# Designing a helical minibinder against a hemerythrin-like domain

The most distinctive residue at this site is an aspartate, the only acidic side chain in a patch otherwise made of leucines, small residues and several arginines and lysines. The target is a hemerythrin-like domain-containing protein from a Xanthomonadales bacterium, and the binder is a 78-residue helical minibinder.

Target sequence: MQRKSDERQRRSHTVQLVPNTPAPGDDSNTPRGIVRRLLGMHRTIDTRLGILLKPDTELSPATCNTVIRSCLDDFQAIAREEARRVFPELQTQAVQAVGSSQRLSGRMQMAALSRRLVALFDDMLENEDVPARANLLLARSVLKKALLIRHRHFYQPMVAAVAATERARSVDAG

Starting binder sequence: SELLELFEEMVEAKKKVIESGGDKKDVKELKKAVKKVKKELKKLGFSSNSIEAFRAVVDVDPDELFKLAEELVEIIER

Here is the predicted structure of the unmutated complex.
Amino acid sequence: MQRKSDERQRRSHTVQLVPNTPAPGDDSNTPRGIVRRLLGMHRTIDTRLGILLKPDTELSPATCNTVIRSCLDDFQAIAREEARRVFPELQTQAVQAVGSSQRLSGRMQMAALSRRLVALFDDMLENEDVPARANLLLARSVLKKALLIRHRHFYQPMVAAVAATERARSVDAG
Amino acid sequence: SELLELFEEMVEAKKKVIESGGDKKDVKELKKAVKKVKKELKKLGFSSNSIEAFRAVVDVDPDELFKLAEELVEIIER
Repeated sequence: MQRKSDERQRRSHTVQLVPNTPAPGDDSNTPRGIVRRLLGMHRTIDTRLGILLKPDTELSPATCNTVIRSCLDDFQAIAREEARRVFPELQTQAVQAVGSSQRLSGRMQMAALSRRLVALFDDMLENEDVPARANLLLARSVLKKALLIRHRHFYQPMVAAVAATERARSVDAG
Repeated sequence: SELLELFEEMVEAKKKVIESGGDKKDVKELKKAVKKVKKELKKLGFSSNSIEAFRAVVDVDPDELFKLAEELVEIIER
């Protein structure tokens, strides 16, 4: 008997046949996995900007615009992933956390840097010429500072809050 | 260089506003320093968005001024 959705369900689905290899994505859904993915997305953007900044780069304006568009899209994807996976986790842990005023200051600083980065990308995309290297340097600098704030105020605390919860459960169970 | 000196002046003015909690004299001096930097950056061909991006980085971390300003001056004067 065969179903498109295969035999499931009501039972462990493939355990009886061939040893099931769990999807690698189990790590990607943990706080550490989420942070690793977000840091990788930032690194990709930084690398693309670095390529455009090389003094001997001979890319057409159209190629530069394609690279800059991908940087903007990836930066916005970072913001969406943070809204889905980072900020809800931090809010869930808020009762157990301290330092909320420093976190608010970090959110304001990050929001300002993010607005400037998006504006820089938009300006470069509206121009048909190769972007000036000074503007690319500024964009890369803004990205770097925004990442430092994100990591310090959001990513590290999220990972630490889960570790603290795990230790508390261990103590109670012991 | 002259650009570096203007950036340092702006950063010092910003620090004074922070230290005084927004005293009117300090805010007025900050506005003057910002105007000098903006005028000089415009002379060098920077757009308003570029100038605002630089200010946002300095507002977050005034001590990063030397690093960014030196890199900008190197690109401009090369």

That aspartate is the target's Asp123. Near it lies a greasy strip formed by the target's Leu120, Ala134, Leu137 and Leu138, with Arg116, Arg133, Lys144 and Lys145 around it. The starting binder meets this surface mainly with helices 3 and 4. Its Asn49 hydrogen-bonds to Asp123, its Phe54, Leu68 and Leu72 reach the leucines, and its Asp61 forms a salt bridge with Lys145.

Both the complexes and the binding outcomes below are computed, not measured in a laboratory.

Each candidate is a change to the parent, meaning the best design so far.

## V57L

This substitution lengthens a nonpolar side chain on binder helix 3, and the candidate is predicted to bind much better than the starting design. Val57 rests against the target's Val142 and Lys145, while Leu57 keeps only the Lys145 contact. Elsewhere, binder Ala53 gains Leu138 and Val60 gains Lys145, Ile75 loses Ala134, and binder Arg78 no longer sits near the like-charged Arg133. Leucine's larger nonpolar surface probably suits this spot, though the contact changes are mixed and only partly account for so large a gain. V57L becomes the parent.

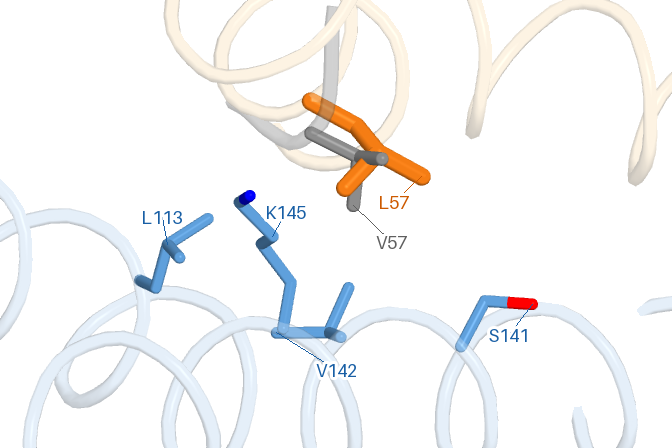
Close-up of V57L, with the old side chain in gray, the new one in orange and the target's Leu113, Ser141, Val142 and Lys145 in blue. Dashes in these pictures mark polar contacts in a single prediction; the text counts only contacts that most of the models share.

## L72H

Here a leucine on binder helix 4 becomes histidine, and predicted binding is far weaker than the parent's. Leu72 lies against the target's Ala134 and Leu137, both nonpolar. With His72 the model no longer settles on a reliable placement, so there are no new contacts to interpret. A likely reason is polarity, since histidine is a poor match for a greasy surface. The parent stays V57L.

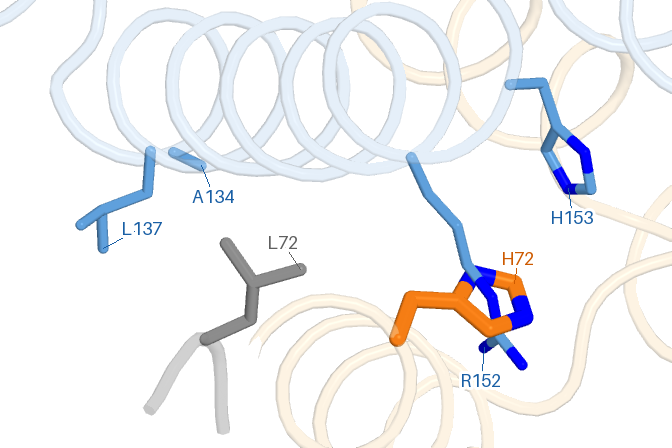
Close-up of L72H, the variant laid onto the earlier design's pose, with the target's Ala134, Leu137, Arg152 and His153.

## N49F

Position 49 is on binder helix 3, and replacing its asparagine with phenylalanine has a strongly negative predicted effect. In the parent, Asn49 touches the target's Ala119 and Asp123 and hydrogen-bonds to Asp123. Phe49 cannot make that hydrogen bond through its side chain, which plausibly matters next to a charged acid. The modelled complex is too uncertain to show where the ring would go. The parent is unchanged.

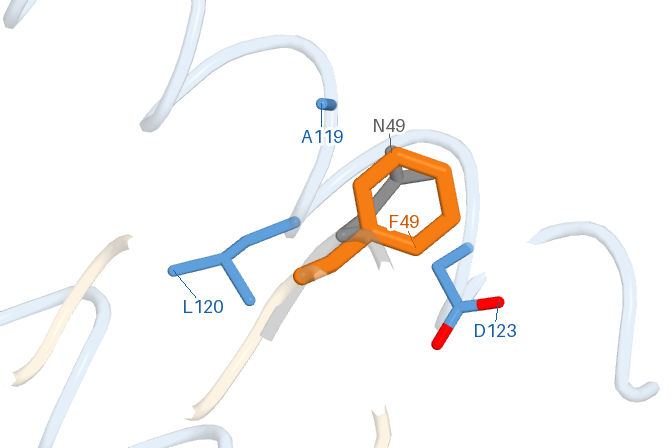
Close-up of N49F, with the target's Ala119, Leu120 and Asp123.

## N49K

The same position now receives a lysine, and the candidate is predicted to bind worse than the parent, though the drop is smaller than with phenylalanine. On charge alone, a lysine facing Asp123 looks attractive. Lys49 does stay against Ala119 and Asp123, but the modelled hydrogen bond to Asp123 is gone, and that loss may be part of the cost. Other contacts shift too: binder Ala53 and Phe54 both lose the target's Leu138 and Val60 loses Leu113, while the backbone of Ala56 gains a hydrogen bond to Lys145. Asn49 stays in the parent.

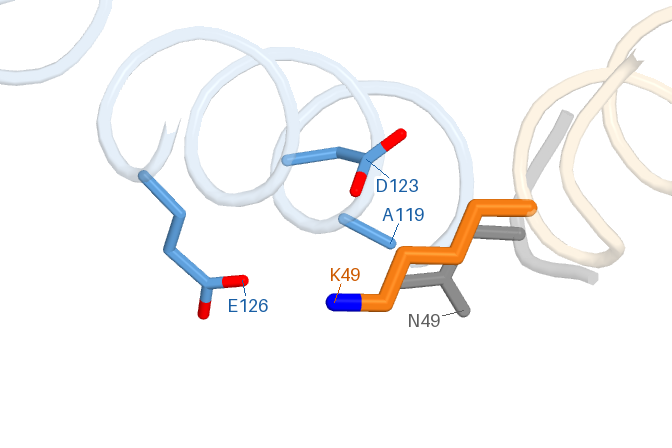
Close-up of N49K, with the target's Ala119, Asp123 and Glu126.

## E52Q + L57V

Two helix 3 positions change together, one losing its charge and the other returning to valine, and the modelled interface deteriorates. Glu52 sits against the target's Arg116. Gln52 remains there and adds a hydrogen bond, but it no longer offers a negative charge to a positive partner, which may weaken the pairing. Val57 trades Lys145 for Ser141 and Val142. Binder Ala53 and Leu68 both lose Leu138, while Leu72 gains it. The pair cannot be split, so neither substitution can be blamed alone. The parent keeps Glu52 and Leu57.

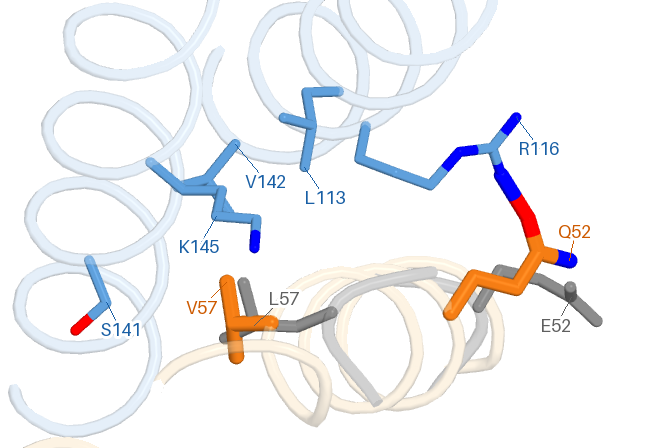
Close-up of E52Q + L57V, with the target's Leu113, Arg116, Ser141, Val142 and Lys145.

## F54K

A lysine in place of the phenylalanine at helix 3 position 54 leaves the candidate predicted to bind far worse. Phe54 rests on the target's Leu138, a purely nonpolar partner. Lys54 brings a positive charge to that leucine, a probable mismatch, and the model gives no dependable position for the new side chain. Phe54 is retained.

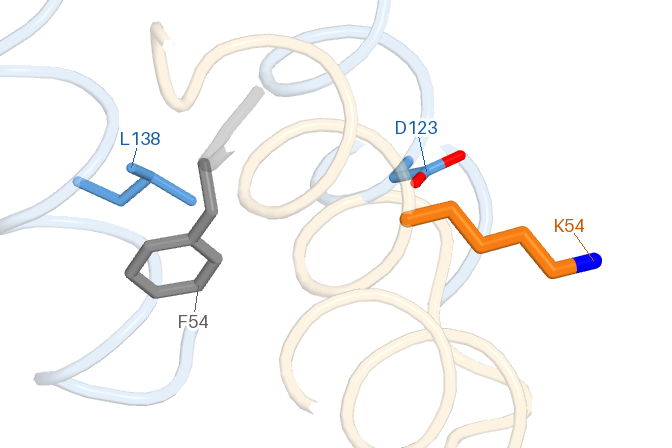
Close-up of F54K, the variant laid onto the earlier design's pose, with the target's Asp123 and Leu138.

## F54W

Tryptophan keeps position 54 aromatic and nonpolar but makes it bulkier, and predicted binding is again much weaker than the parent's. Trp54 still touches the target's Leu138, and binder Glu64 even gains a contact with Lys145. The listed contacts therefore don't explain the fall. Extra size may be the problem, but that is only a guess. The parent stays as it was.

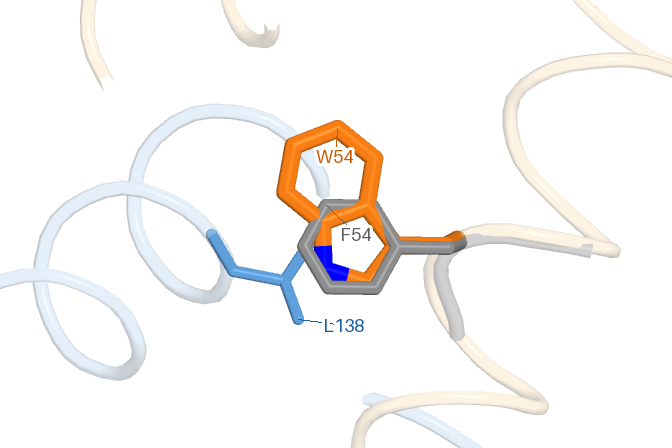
Close-up of F54W, with the target's Leu138.

## D61Y + L68Q

This candidate changes a loop aspartate to tyrosine and a helix 4 leucine to glutamine, and the predicted effect is strongly negative. Asp61 forms a salt bridge with the target's Lys145, and Leu68 lies against Leu137, Leu138 and Ser141. Neither replacement is placed with any confidence. Together they remove a charge partner and a nonpolar one, a plausible reason for the collapse, but the share of each is unknown. Both original residues remain in the parent.

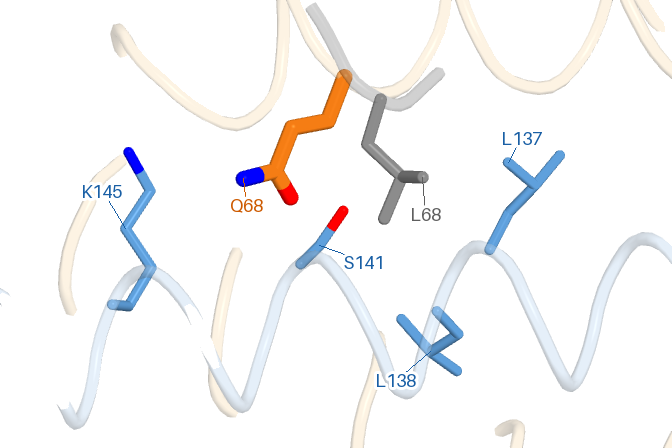
Close-up of the L68Q part of D61Y + L68Q, with the target's Leu137, Leu138, Ser141 and Lys145.

## L30K

Position 30 is on binder helix 2, away from the modelled interface, and this candidate is predicted to bind better than the parent. Neither Leu30 nor Lys30 has a steady target contact. Around them the interface shifts: the backbone of binder Ala56 gains a hydrogen bond to Lys145 and Ile75 gains Ala134, while Ser47 loses a hydrogen bond to Asp123, Ala53 and Phe54 lose Leu138, and Arg78 again nears Arg133. These mixed changes don't explain the gain. If position 30 faces water, lysine would be more at home there than leucine. L30K joins V57L in the parent.

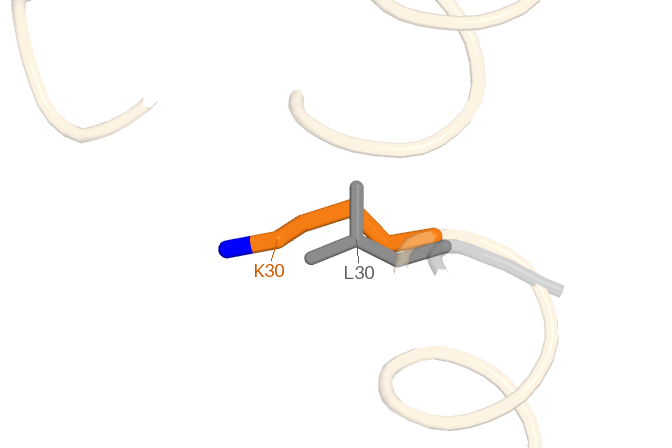
Close-up of L30K, the old binder laid onto the new pose, with no target residue close enough to be drawn.

## K14Q + V60L

One substitution removes a charge on helix 1, the other enlarges a nonpolar loop residue, and the pair is predicted to bind better than the parent. Position 14 has no steady target contact before or after. Val60 and Leu60 both rest against the target's Lys145, and binder Arg78 moves out of Arg133's neighbourhood. Leucine may cover more of the lysine's nonpolar chain, but the two effects are not separated. Both substitutions are carried forward with V57L and L30K.

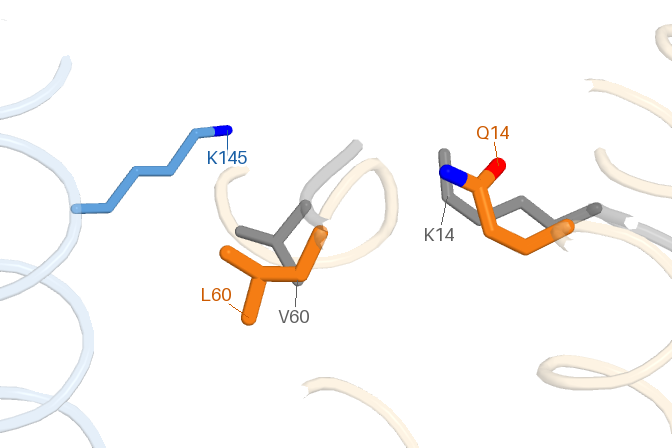
Close-up of K14Q + V60L, with the target's Lys145.

## E52L + I75V

With leucine at helix 3 position 52 and valine at helix 4 position 75, the candidate is predicted to bind worse. Leu52 still touches the target's Arg116 but has no charge to offer it. Val75 only grazes Arg133, Ala134 and Leu137, which Ile75 contacts firmly, as might be expected of a smaller side chain. Around Lys145, the binder loses the Ala56 backbone hydrogen bond, the Asp59 salt bridge and the Leu60 contact. Some contacts are gained, including Phe54 with Leu138. The two substitutions can't be told apart, and the parent holds.

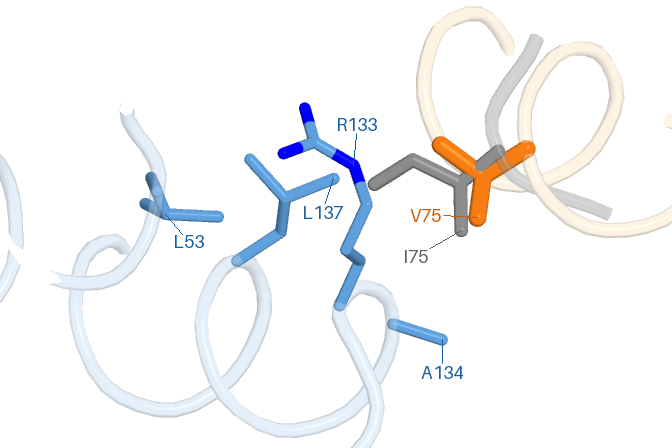
Close-up of the I75V part of E52L + I75V, with the target's Leu53, Arg133, Ala134 and Leu137.

## S50F + I75Y

Two aromatic residues enter at once, on helices 3 and 4, and predicted binding becomes far weaker. Ser50 hydrogen-bonds to the target's Asn135. Phe50 gives that up but spreads over Leu120, Ala134, Asn135 and Leu138, which looks generous on paper. Tyr75 keeps Arg133 and Ala134 but loses Leu137, and binder Leu57 lets go of Ser141 and Val142. Bulk may be forcing the interface to shift, though the model doesn't show which substitution is responsible. The parent keeps Ser50 and Ile75.

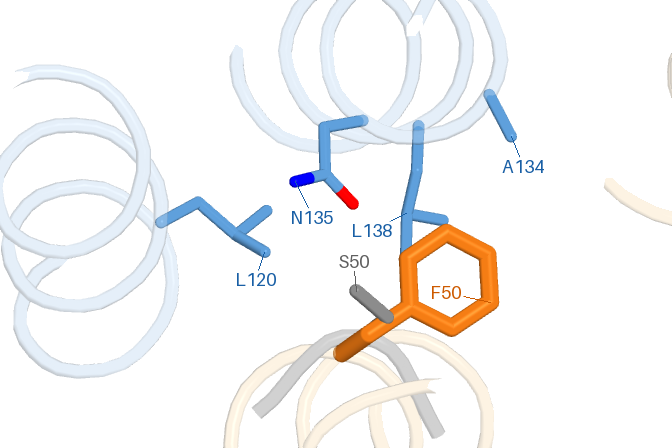
Close-up of the S50F part of S50F + I75Y, with the target's Leu120, Ala134, Asn135 and Leu138.

## L72V

Trimming Leu72 to valine leaves predicted binding essentially unchanged. Val72 keeps the target's Ala134 but loses Leu137. Binder Ala53 and Phe54 gain Leu138 and Ser47 gains a hydrogen bond to Asp123, while several Lys145 contacts disappear. Valine remains nonpolar, which may be why it is tolerated. With no advantage shown, Leu72 stays in the parent.

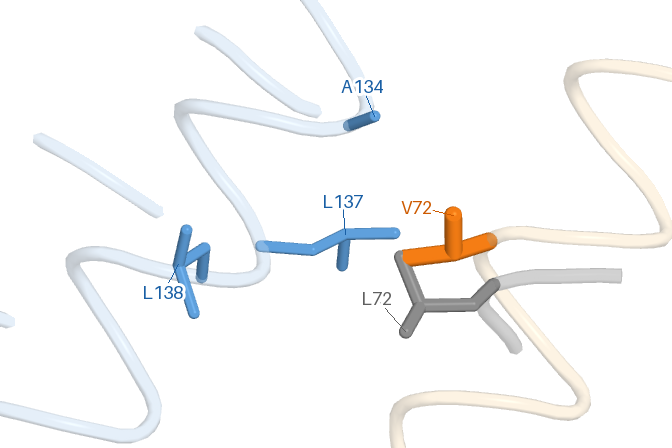
Close-up of L72V, with the target's Ala134, Leu137 and Leu138.

## E52P + L72F

Proline goes into helix 3 at position 52 and phenylalanine into helix 4 at position 72, and the candidate is predicted to bind far worse. Glu52's contact with the target's Arg116 and Leu72's contacts with Ala134 and Leu137 have no trustworthy counterparts in the new model. Proline commonly disrupts helices, a likely contributor, but phenylalanine's part can't be isolated. The parent is unchanged.

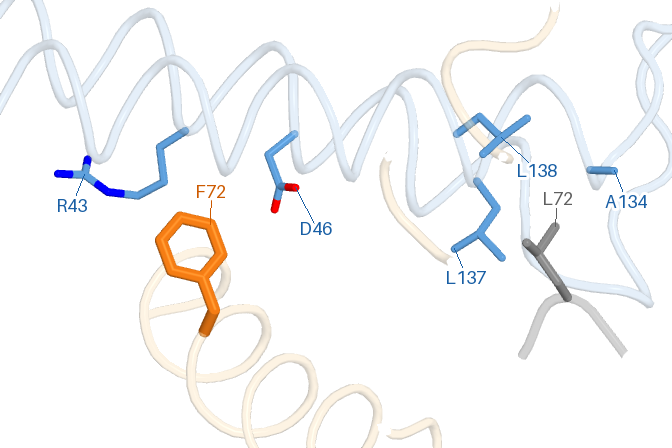
Close-up of the L72F part of E52P + L72F, the variant laid onto the earlier design's pose, with the target's Arg43, Asp46, Ala134, Leu137 and Leu138.

## F46Y

Adding a hydroxyl to the aromatic loop residue at position 46 makes no real difference to predicted binding. Phe46 lies on the target's Ala134 and Leu138, and Tyr46 keeps only Ala134. The ring itself is preserved, which may explain the tolerance. Phe46 remains.

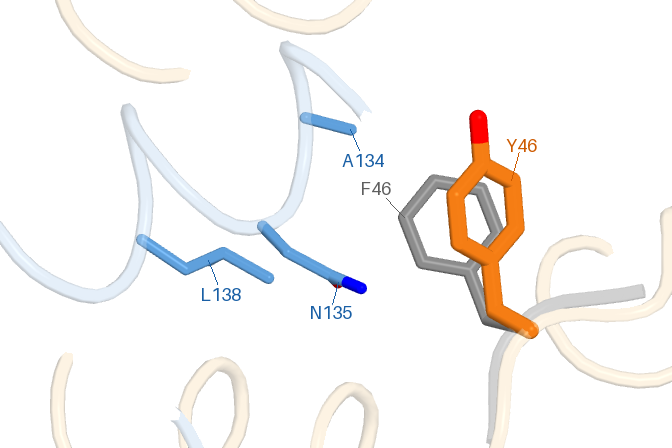
Close-up of F46Y, with the target's Ala134, Asn135 and Leu138.

## The resulting design

The overall best carries K14Q, L30K, V57L and V60L, and is predicted to bind much better than the starting design.

Final binder sequence: SELLELFEEMVEAQKKVIESGGDKKDVKEKKKAVKKVKKELKKLGFSSNSIEAFRALVDLDPDELFKLAEELVEIIER

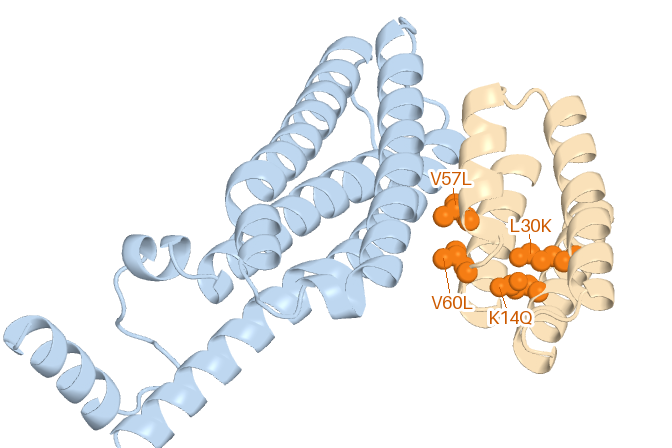
The whole final complex, target in pale blue and binder in pale orange, with the side chains that differ from the start as orange spheres.

## What this target wants from a binder

The predictions favor a nonpolar core facing the target's Ala134, Leu137 and Leu138. Phe54 is the strictest position, as both a charged and a bulkier replacement fail badly. Position 72 wants a nonpolar side chain: leucine and valine perform alike, histidine does poorly, and phenylalanine was seen only beside a proline. Position 46 accepts phenylalanine or tyrosine. Leu68 and Ile75 look worth keeping, though they were changed only in pairs.

Near Asp123, a small polar asparagine at position 49 is favored over phenylalanine or lysine, so opposite charge alone is not enough. Glu52 suits Arg116, and every replacement tried there came with a decline, but always alongside another substitution. Ser50, which hydrogen-bonds to Asn135, has the same caveat.

Around Lys144 and Lys145, the final model pairs acids at positions 59 and 64 with leucines at 57 and 60. Leucine over valine is supported on its own at 57, but only in combination at 60. Lysine at position 30 shows that residues away from the interface can matter to the prediction too.

What to avoid is polar or charged side chains against the leucines, extra bulk at position 54, and proline within helix 3, the last with some doubt because it was never tested alone.